User: Which surface of this clostridial protein tyrosine phosphatase does my 70-residue minibinder cover?

Target: MKKKILFVCTGNTCRSPMAEHLLKEKLKKMNIDNIEVESAGLSAFFPQKASKNAILVMNEVGIDISSHVSRLVNENMIKESTLILTMERYHKEVITKMYPGTADKVFTLKEYVMNTKEDLDVVDPYGGDIEKYRRCRDELNQLLDKLLSKVDDI

Starting binder: QEEEFRRMIEQARKRFAEKMERFHRRFREDPPDEEQRRQYRRERHRFQREFLQEILEILEQLRAERRRRQ

Here is the predicted structure of the unmutated complex.
């Protein structure tokens, strides 16, 4: 049975597409083929490419996300997902209130992998220089390694 | 009541989509310099967060109204 992980942020142009493609690459290298990975945004009202800096820092690690197009979170995405991982507590709050009955599968990425109640947000690199995006990519990369140590629990 | 919640959320989504379309359109016809691109991204980010805040306020108001009717 295929599992589906959905990463969610605000615009689906920075954090969640980086998380999506980092995890896709990691699963590929581990020959894990029963997990599908996607991303979407809560306010992605128009299809947009990933931000320039997100594309640049992902290229630095050999991952091309230039074909990414942002998507608005919808009910079908929520229903079809096995696990929904948000970048911020605020995103989790919006999802669980908009789609009642989903609390058992919606978590911030940090709380899911770190099992902690504090420091639960992945910092939004928006408005920052390329180094801020690089730090965001590196943080996501580390969190996703922790997610993979729990992959059998998904 | 759940259908009313969904209608209000859908209406908010349509309003913000239209607002964003008008805002985005300004930059399609007059390519911005680097300063204007930063300002565009700041304003886009602000609109996106305002939408999320409005959704949460709608949900809280409707839940409060439901509790009072019971």
């Amino acid at each position: 049975m295929k599992k589906k992980i959905l990463f969610v942020c605000t615009g689906n142009t920075c954090r969640s597409p980086m998380a999506e493609h980092l995890l896709k690459e990691k699963l590929k290298k581990m020959n894990i083929d029963n997990i599908e990975v996607e991303s979407a945004g809560l306010s992605a009202f128009f299809p947009q490419k990933a931000s320039k800096n997100a594309i640049l820092v992902m290229n630095e690690v050999g991952i091309d996300i230039s074909s990414h197009v942002s998507r608005l979170v919808n009910e079908n995405m929520i229903k079809e997902s096995t696990l929904i991982l948000t970048m911020e507590r605020y995103h989790k709050e919006v999802i669980t209130k908009m789609y009642p009955g989903t609390a058992d599968k919606v978590f911030t990425l940090k709380e899911y992998v770190m099992n902690t109640k504090e420091d639960l947000d992945v910092v939004d690199p928006y408005g920052g220089d390329i180094e801020k995006y690089r730090r965001c990519r590196d943080e996501l990369n580390q969190l996703l390694d922790k997610l993979l140590s729990k992959v059998d629990d998904i | 009541q759940e259908e009313e919640f969904r209608r209000m959320i859908e209406q908010a989504r349509k309003r913000f989509a239209e607002k964003m379309e008008r805002f985005h359109r300004r930059f399609r016809e007059d390519p911005p310099d680097e300063e204007q691109r930063r300002q565009y991204r700041r304003e886009r980010h602000r609109f996106q967060r305002e939408f999320l805040q409005e959704i949460l306020e709608i949900l809280e108001q409707l839940r409060a109204e439901r509790r009072r009717r019971q």

Advisor: It covers a mixture of loops and helices. The binder's first helix lies against the target's Phe45 and Phe46, while its second runs from the target's Tyr126 loop, past Leu42 and Ser43, to the helix bearing Tyr90 and Lys97. All structures and outcomes here are computed predictions, untested by experiment.

User: For the first round, does R41L/Q48Y weaken or strengthen the binder's grip?

Advisor: It weakens the predicted grip, so the starting design stays. Binder Arg41 originally hydrogen-bonds through its backbone to target Tyr126, and binder Gln48 bonds to the backbone of target Ser43. The variant cannot be placed reliably on the target, so its contacts offer no explanation.

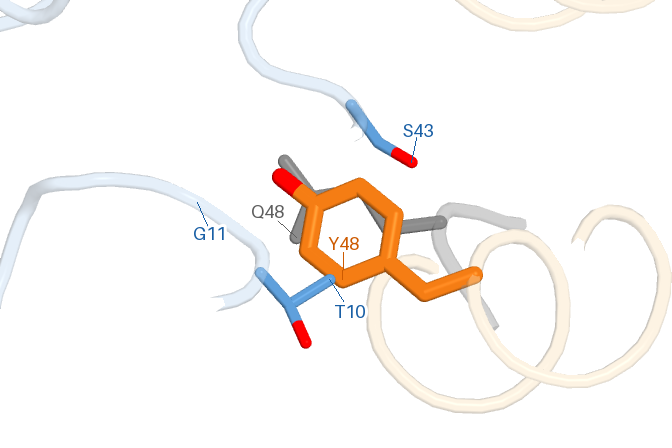
Q48Y beside target Thr10, Gly11 and Ser43, with the old side chain gray, the new one orange and target residues blue. These views use one predicted model apiece and draw its polar contacts as dashes; the text follows the consensus of the predictions, so the two can differ.

User: Does H45D/L52V/Q53L favour binding or disfavour it?

Advisor: It disfavours binding in the prediction and is dropped. In the starting binder, His45 hydrogen-bonds to target Asp124, Leu52 rests against target Thr10, Leu42 and Tyr90, and Gln53 grazes that tyrosine. An aspartate facing Asp124 might be repelled, but with combined edits and no dependable pose, that is conjecture.

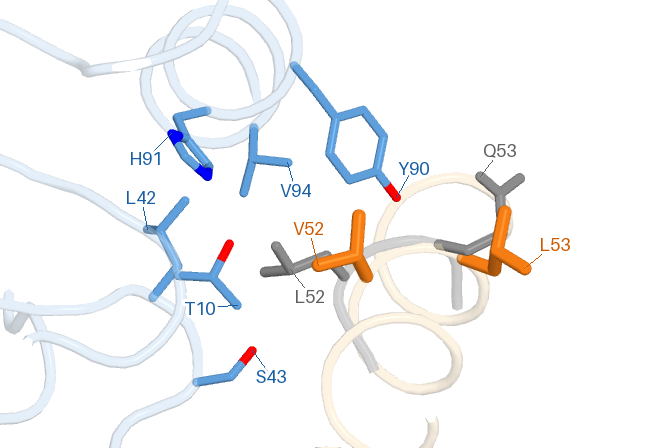
L52V/Q53L laid onto the earlier pose, near target Thr10, Leu42 and Tyr90.

User: Is the E21T variant predicted to bind more strongly?

Advisor: No, it appears comparable and is not kept. Binder Glu21 lies against target Phe46, which the shorter threonine hardly reaches, suggesting that this contact contributes little.

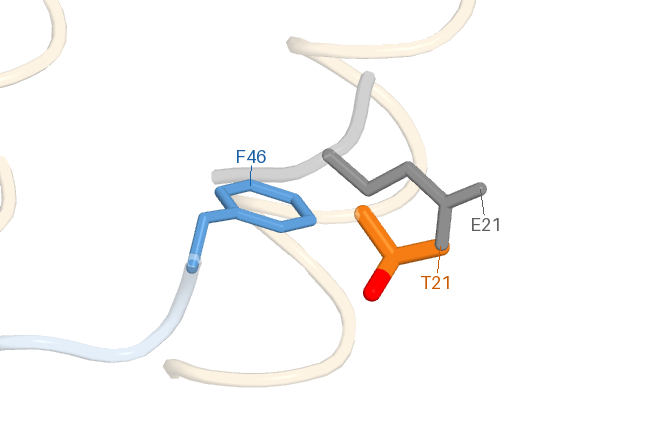
E21T beside target Phe46.

User: What does R63D do to binding?

Advisor: It strengthens predicted binding, giving the best design so far. Binder Arg63, late in the second helix, has no stable partner, whereas aspartate meets target Lys97. A negative charge probably suits that lysine better than a positive one. The gain comes although binder Arg13 loses its hydrogen bond to the backbone of target Val73, and binder Ala17 eases away from target Phe45.

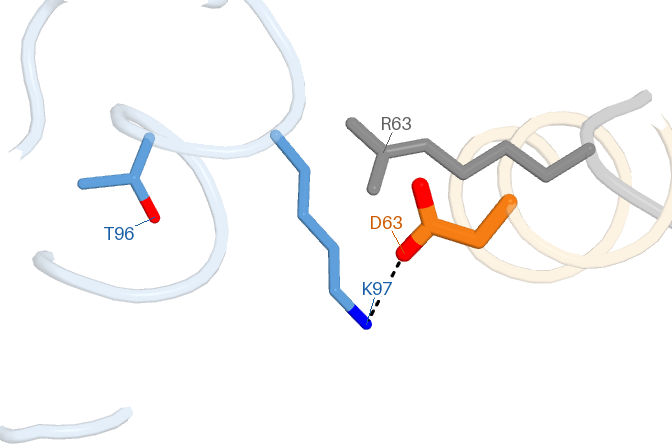
R63D beside target Thr96 and Lys97.

User: Can you tell me whether L52F improves or worsens binding?

Advisor: It worsens modelled binding, so leucine stays. Phenylalanine keeps leucine's contacts with target Thr10, Leu42 and Tyr90 and adds His91 and Val94, but the binder shifts. Some new contacts form along its first helix, while its Phe16 and Met20 leave target Phe45 and Phe46 and its Arg41 loses the bond to target Tyr126. The ring seems too bulky to fit without disturbing the rest.

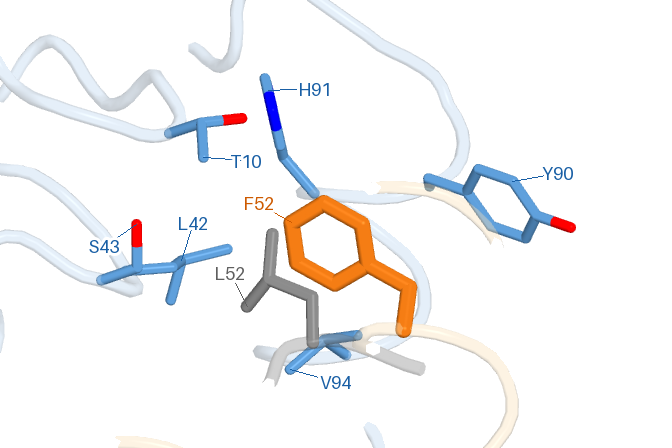
L52F among target Thr10, Leu42, Tyr90, His91 and Val94.

User: Does H24M weaken or strengthen the grip?

Advisor: Neither, the computed grip is essentially unchanged, and histidine stays. Binder His24 has no lasting contact here, while methionine reaches target Phe46. Extra packing on that ring apparently adds little.

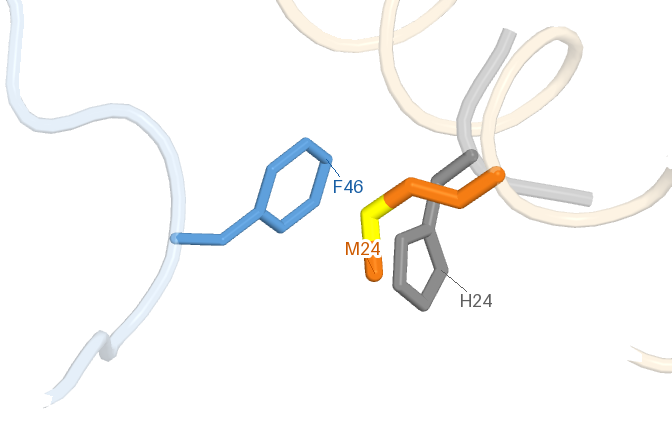
H24M beside target Phe46.

User: Does A17L/E21R/L62R favour binding or disfavour it?

Advisor: It favours predicted binding, and all three edits carry forward. Binder Ala17 only brushes target Phe45 and Phe46, whereas leucine settles against both. Binder Arg21 gives up glutamate's contact with Phe46, and Arg62, replacing an unengaged leucine, hydrogen-bonds to the backbone of target Lys97. Better burial of the rings and the new bond could each help, but this round cannot separate them.

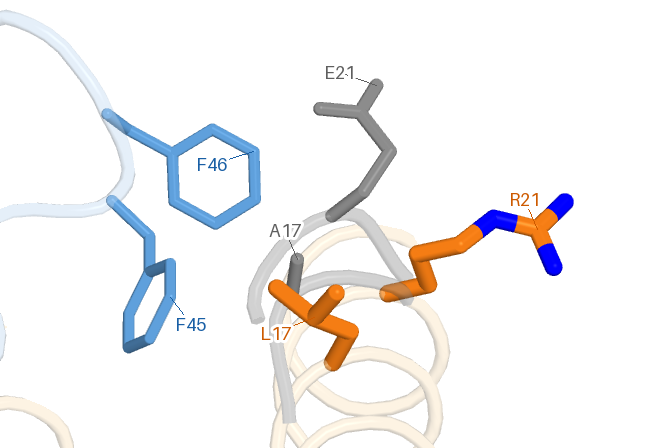
A17L/E21R beside target Phe45 and Phe46.

User: Is the L52V variant predicted to bind more strongly?

Advisor: Yes, it appears to, and it becomes the best design so far. Valine retains target Leu42 and Tyr90 but lets go of Thr10. Binder Phe51 and Leu59 regain target Ser43 and Val94, respectively, though the backbone of binder Gln48 loses a bond to Ser43. Taken with L52F, this suggests that a smaller hydrophobic side chain lets the helix seat better. It also hints that valine was not the problem in the second round.

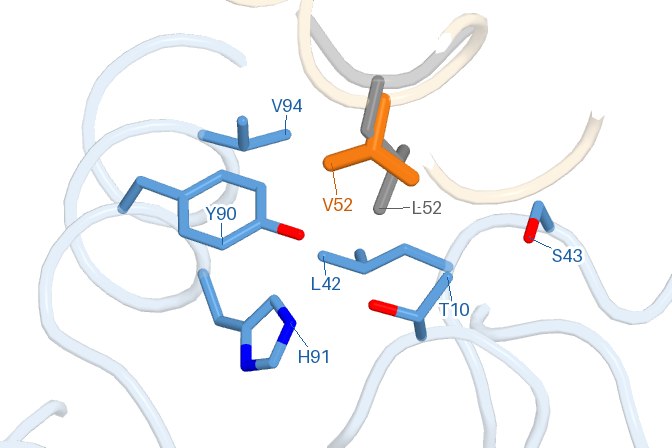
L52V among target Thr10, Leu42, Ser43 and Tyr90.

User: What does R13K do to binding?

Advisor: Nothing notable; modelled binding holds steady, and arginine stays. Both long, positive side chains lie against target Phe45, so either seems able to cover the ring.

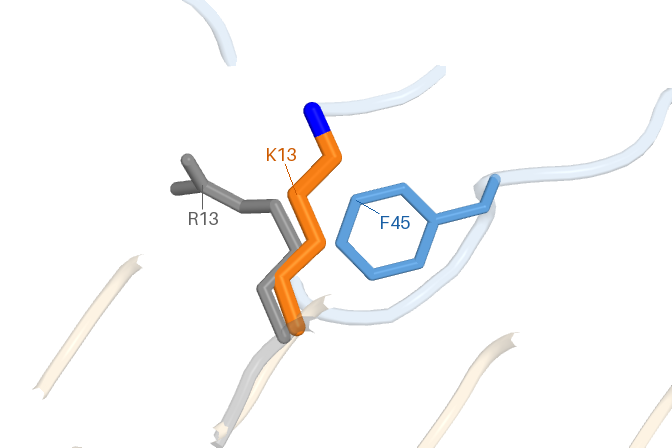
R13K beside target Phe45.

User: Can you tell me whether R41E/Q53L improves or worsens binding?

Advisor: It improves predicted binding, and both edits are kept. Binder Arg41's backbone bond to target Tyr126 gives way to hydrogen bonds from glutamate to target Tyr133 and the Gly127 backbone. Binder Leu53 presses against target Tyr90, which glutamine only skimmed. The binder's Phe16, His24 and Arg42 also gain packing, while its Gln48 loses a bond to the backbone of target Ser43. A carboxylate suits hydrogen-bond donors and leucine suits an aromatic face, so either edit could be responsible.

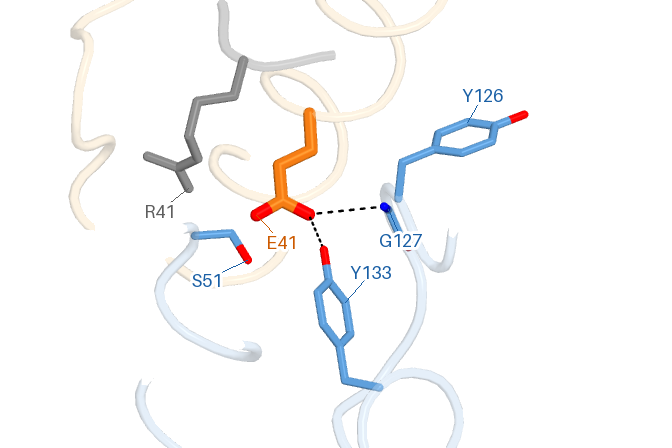
R41E near target Ser51, Tyr126, Gly127 and Tyr133.

User: Does R44L/L59P weaken or strengthen the grip?

Advisor: It greatly weakens the expected grip and is discarded. Binder Leu44 touches target Gln48 but cannot make arginine's hydrogen bond to it. Binder Leu59 nestles against target Val94, Lys97 and Met98, and proline loses them all. Proline also lacks the backbone hydrogen that a helix needs, making it a likely culprit, though its effect is not isolated.

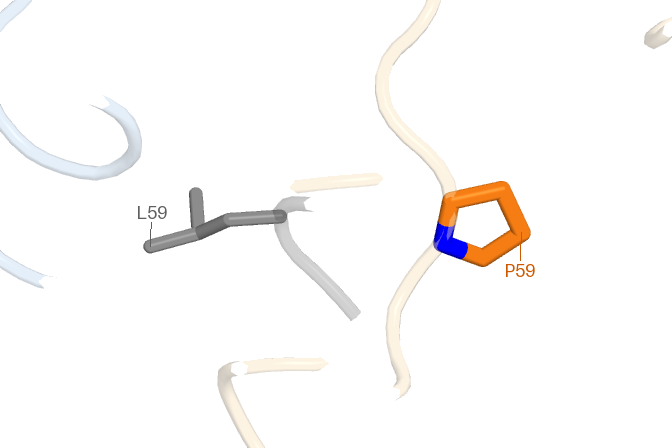
L59P with the old binder laid onto the new pose, and no target residue near enough to draw.

User: Does H24G/R44A/R62F favour binding or disfavour it?

Advisor: It strongly disfavours binding in the prediction, so none of these edits stays. The binder loses His24's packing against target Phe46, Arg44's hydrogen bond to target Gln48 and Arg62's bond to the backbone of target Lys97. Alanine merely grazes target Tyr126, and the other replacements find no steady partner. Binder Met20 and Arg42 also slip off target Phe46 and Tyr126. The lost bonds may add up, and flexible glycine may loosen the first helix.

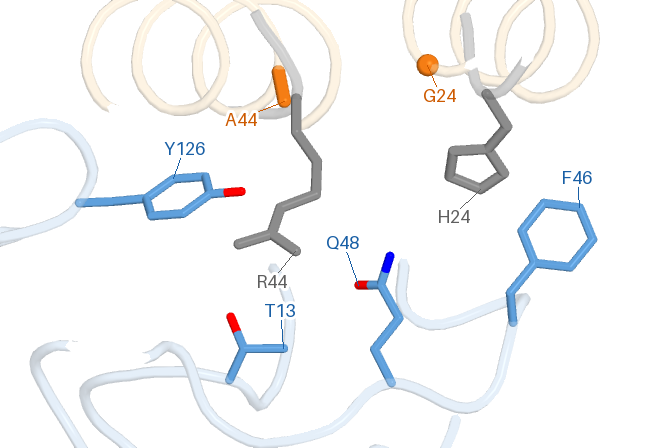
H24G/R44A near target Thr13, Phe46, Gln48 and Tyr126.

User: Is the E34D/R37Q variant predicted to bind more strongly?

Advisor: No, it appears comparable and is set aside. Binder position 34 trades a glancing contact with target Asn53 for one with Lys52. Replacing binder Arg37 removes a positive charge near that lysine but also removes packing against it, so the effects may cancel.

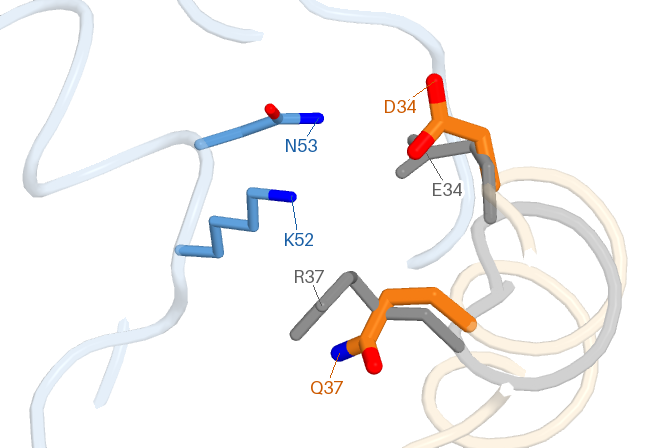
E34D/R37Q beside target Lys52 and Asn53.

User: What does M20V/D63Y do to binding?

Advisor: It weakens computed binding and is dropped. Binder Val20 still touches target Phe46, as methionine does, but Tyr63 loses aspartate's salt bridge to target Lys97. Binder His24 and Leu56 also lose contact with Phe46 and Lys97, respectively. The missing charge pair fits the earlier gain from R63D, although the shorter valine may contribute.

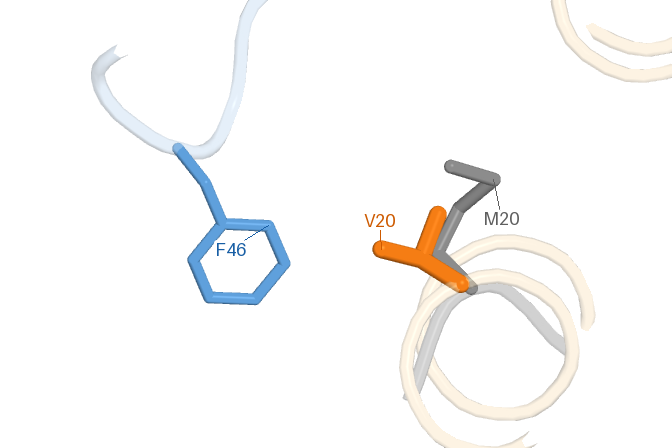
M20V beside target Phe46.

User: Can you tell me whether R13F/L53R/L56P improves or worsens binding?

Advisor: It worsens predicted binding sharply and is rejected. Beforehand, binder Arg13 covers target Phe45, binder Leu53 meets target Tyr90, and binder Leu56 lies across target Glu93, Val94 and Lys97. No trustworthy pose emerges for the variant. Proline could distort the helix and arginine could spoil a hydrophobic contact, but neither can be singled out.

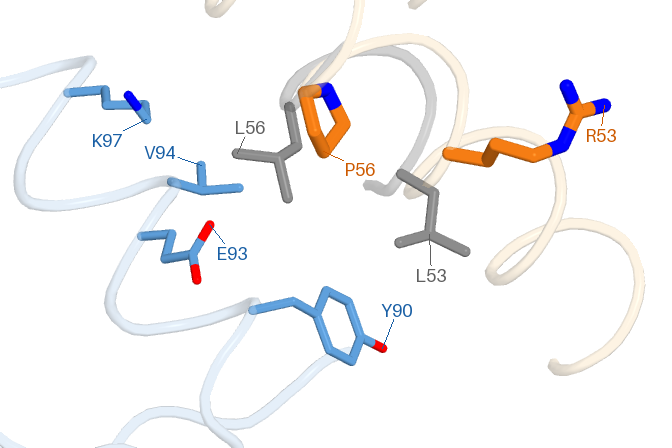
L53R/L56P laid onto the earlier pose, near target Tyr90, Glu93, Val94 and Lys97.

User: Does R42F weaken or strengthen the grip?

Advisor: Neither, the modelled grip is about the same, and arginine stays. Both side chains rest on target Tyr126, and pairing it with another aromatic ring brings no apparent advantage.

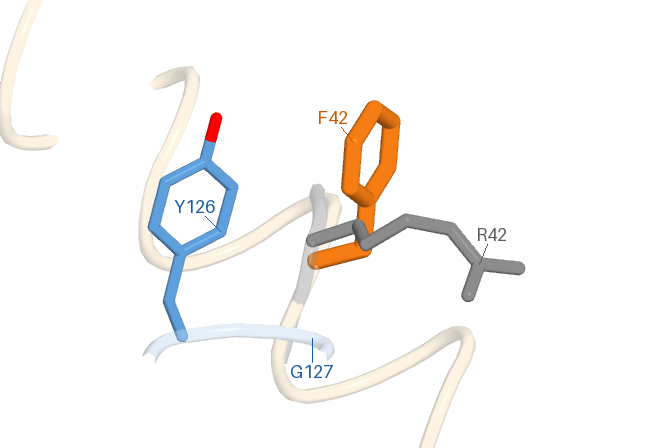
R42F beside target Tyr126 and Gly127.

User: Does H24D favour binding or disfavour it?

Advisor: Neither, it seems from the prediction, so histidine remains. Aspartate loses histidine's contact with target Phe46, while binder Glu34 gains a salt bridge to target Lys52. Alongside H24M, this suggests a tolerant position, and that losing this contact alone does not explain the large drop with H24G/R44A/R62F.

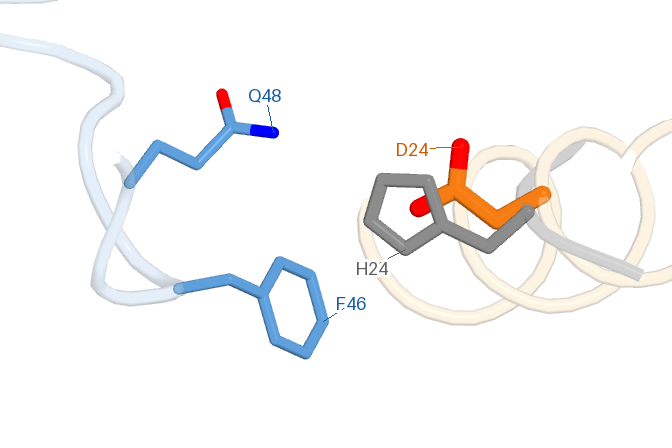
H24D near target Phe46 and Gln48.

User: Is the L17V/R42N/Q48G variant predicted to bind more strongly?

Advisor: Yes, it appears to bind more strongly, and all three edits are kept. Binder Val17 preserves leucine's contacts with target Phe45 and Phe46. Binder Asn42 stays against target Tyr126 and adds a hydrogen bond to the Gly127 backbone, while binder Gly48 gives up most of glutamine's contact with target Ser43. Binder Glu41 now meets target Ser51 and bonds to the backbone of Lys52. Smaller side chains may let the binder settle against these loops, but no single edit can take the credit.

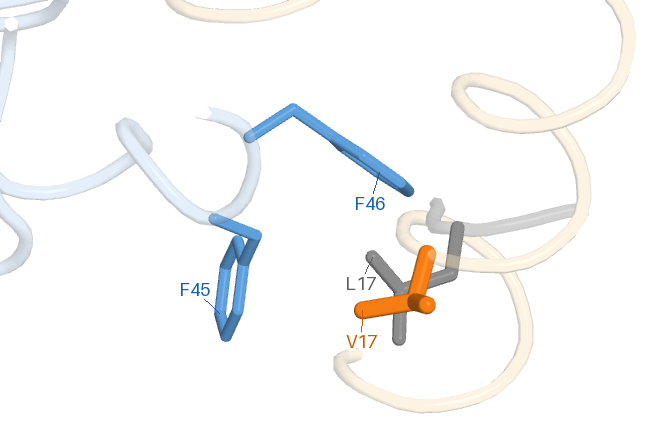
L17V beside target Phe45 and Phe46.

User: Which design is best overall?

Advisor: That last variant, which is predicted to bind far better than the start. It carries A17V/E21R/R41E/R42N/Q48G/L52V/Q53L/L62R/R63D.

Final binder: QEEEFRRMIEQARKRFVEKMRRFHRRFREDPPDEEQRRQYENERHRFGREFVLEILEILEQRDAERRRRQ

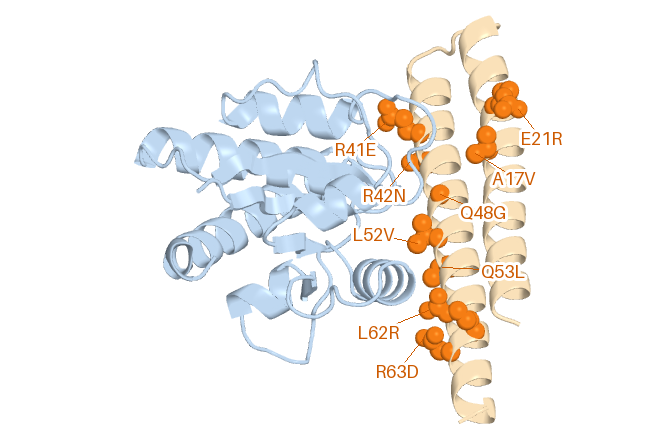
The final complex, with the target pale blue, the binder pale orange and side chains that differ from the start as orange spheres.

User: What does this target want from a binder?

Advisor: The predictions favour hydrophobic packing flanked by polar contacts. Binder Phe16, Val17, Met20 and Phe51 cover the target's Phe45 and Phe46 patch. Binder Val52, Leu53, Leu56 and Leu59 follow the surface formed by target Leu42, Tyr90, Val94 and Lys97. The clearest preferences, each isolated by a single edit, are a small hydrophobic residue at binder position 52 and an acidic one at 63, facing Lys97.

Hydrogen bonds to the target's backbone from binder Glu41, Asn42 and Arg62, and to target Gln48 from binder Arg44, also accompany better predictions, though that evidence comes from combined edits. Binder positions 13, 21, 24, 34 and 37 tolerate at least some substitution.

The predictions argue against a bulky ring at binder position 52 and, less directly, against proline within the second helix or removing the polar side chains at 44, 62 and 63. They favour side chains that fit without displacing the rest of the interface.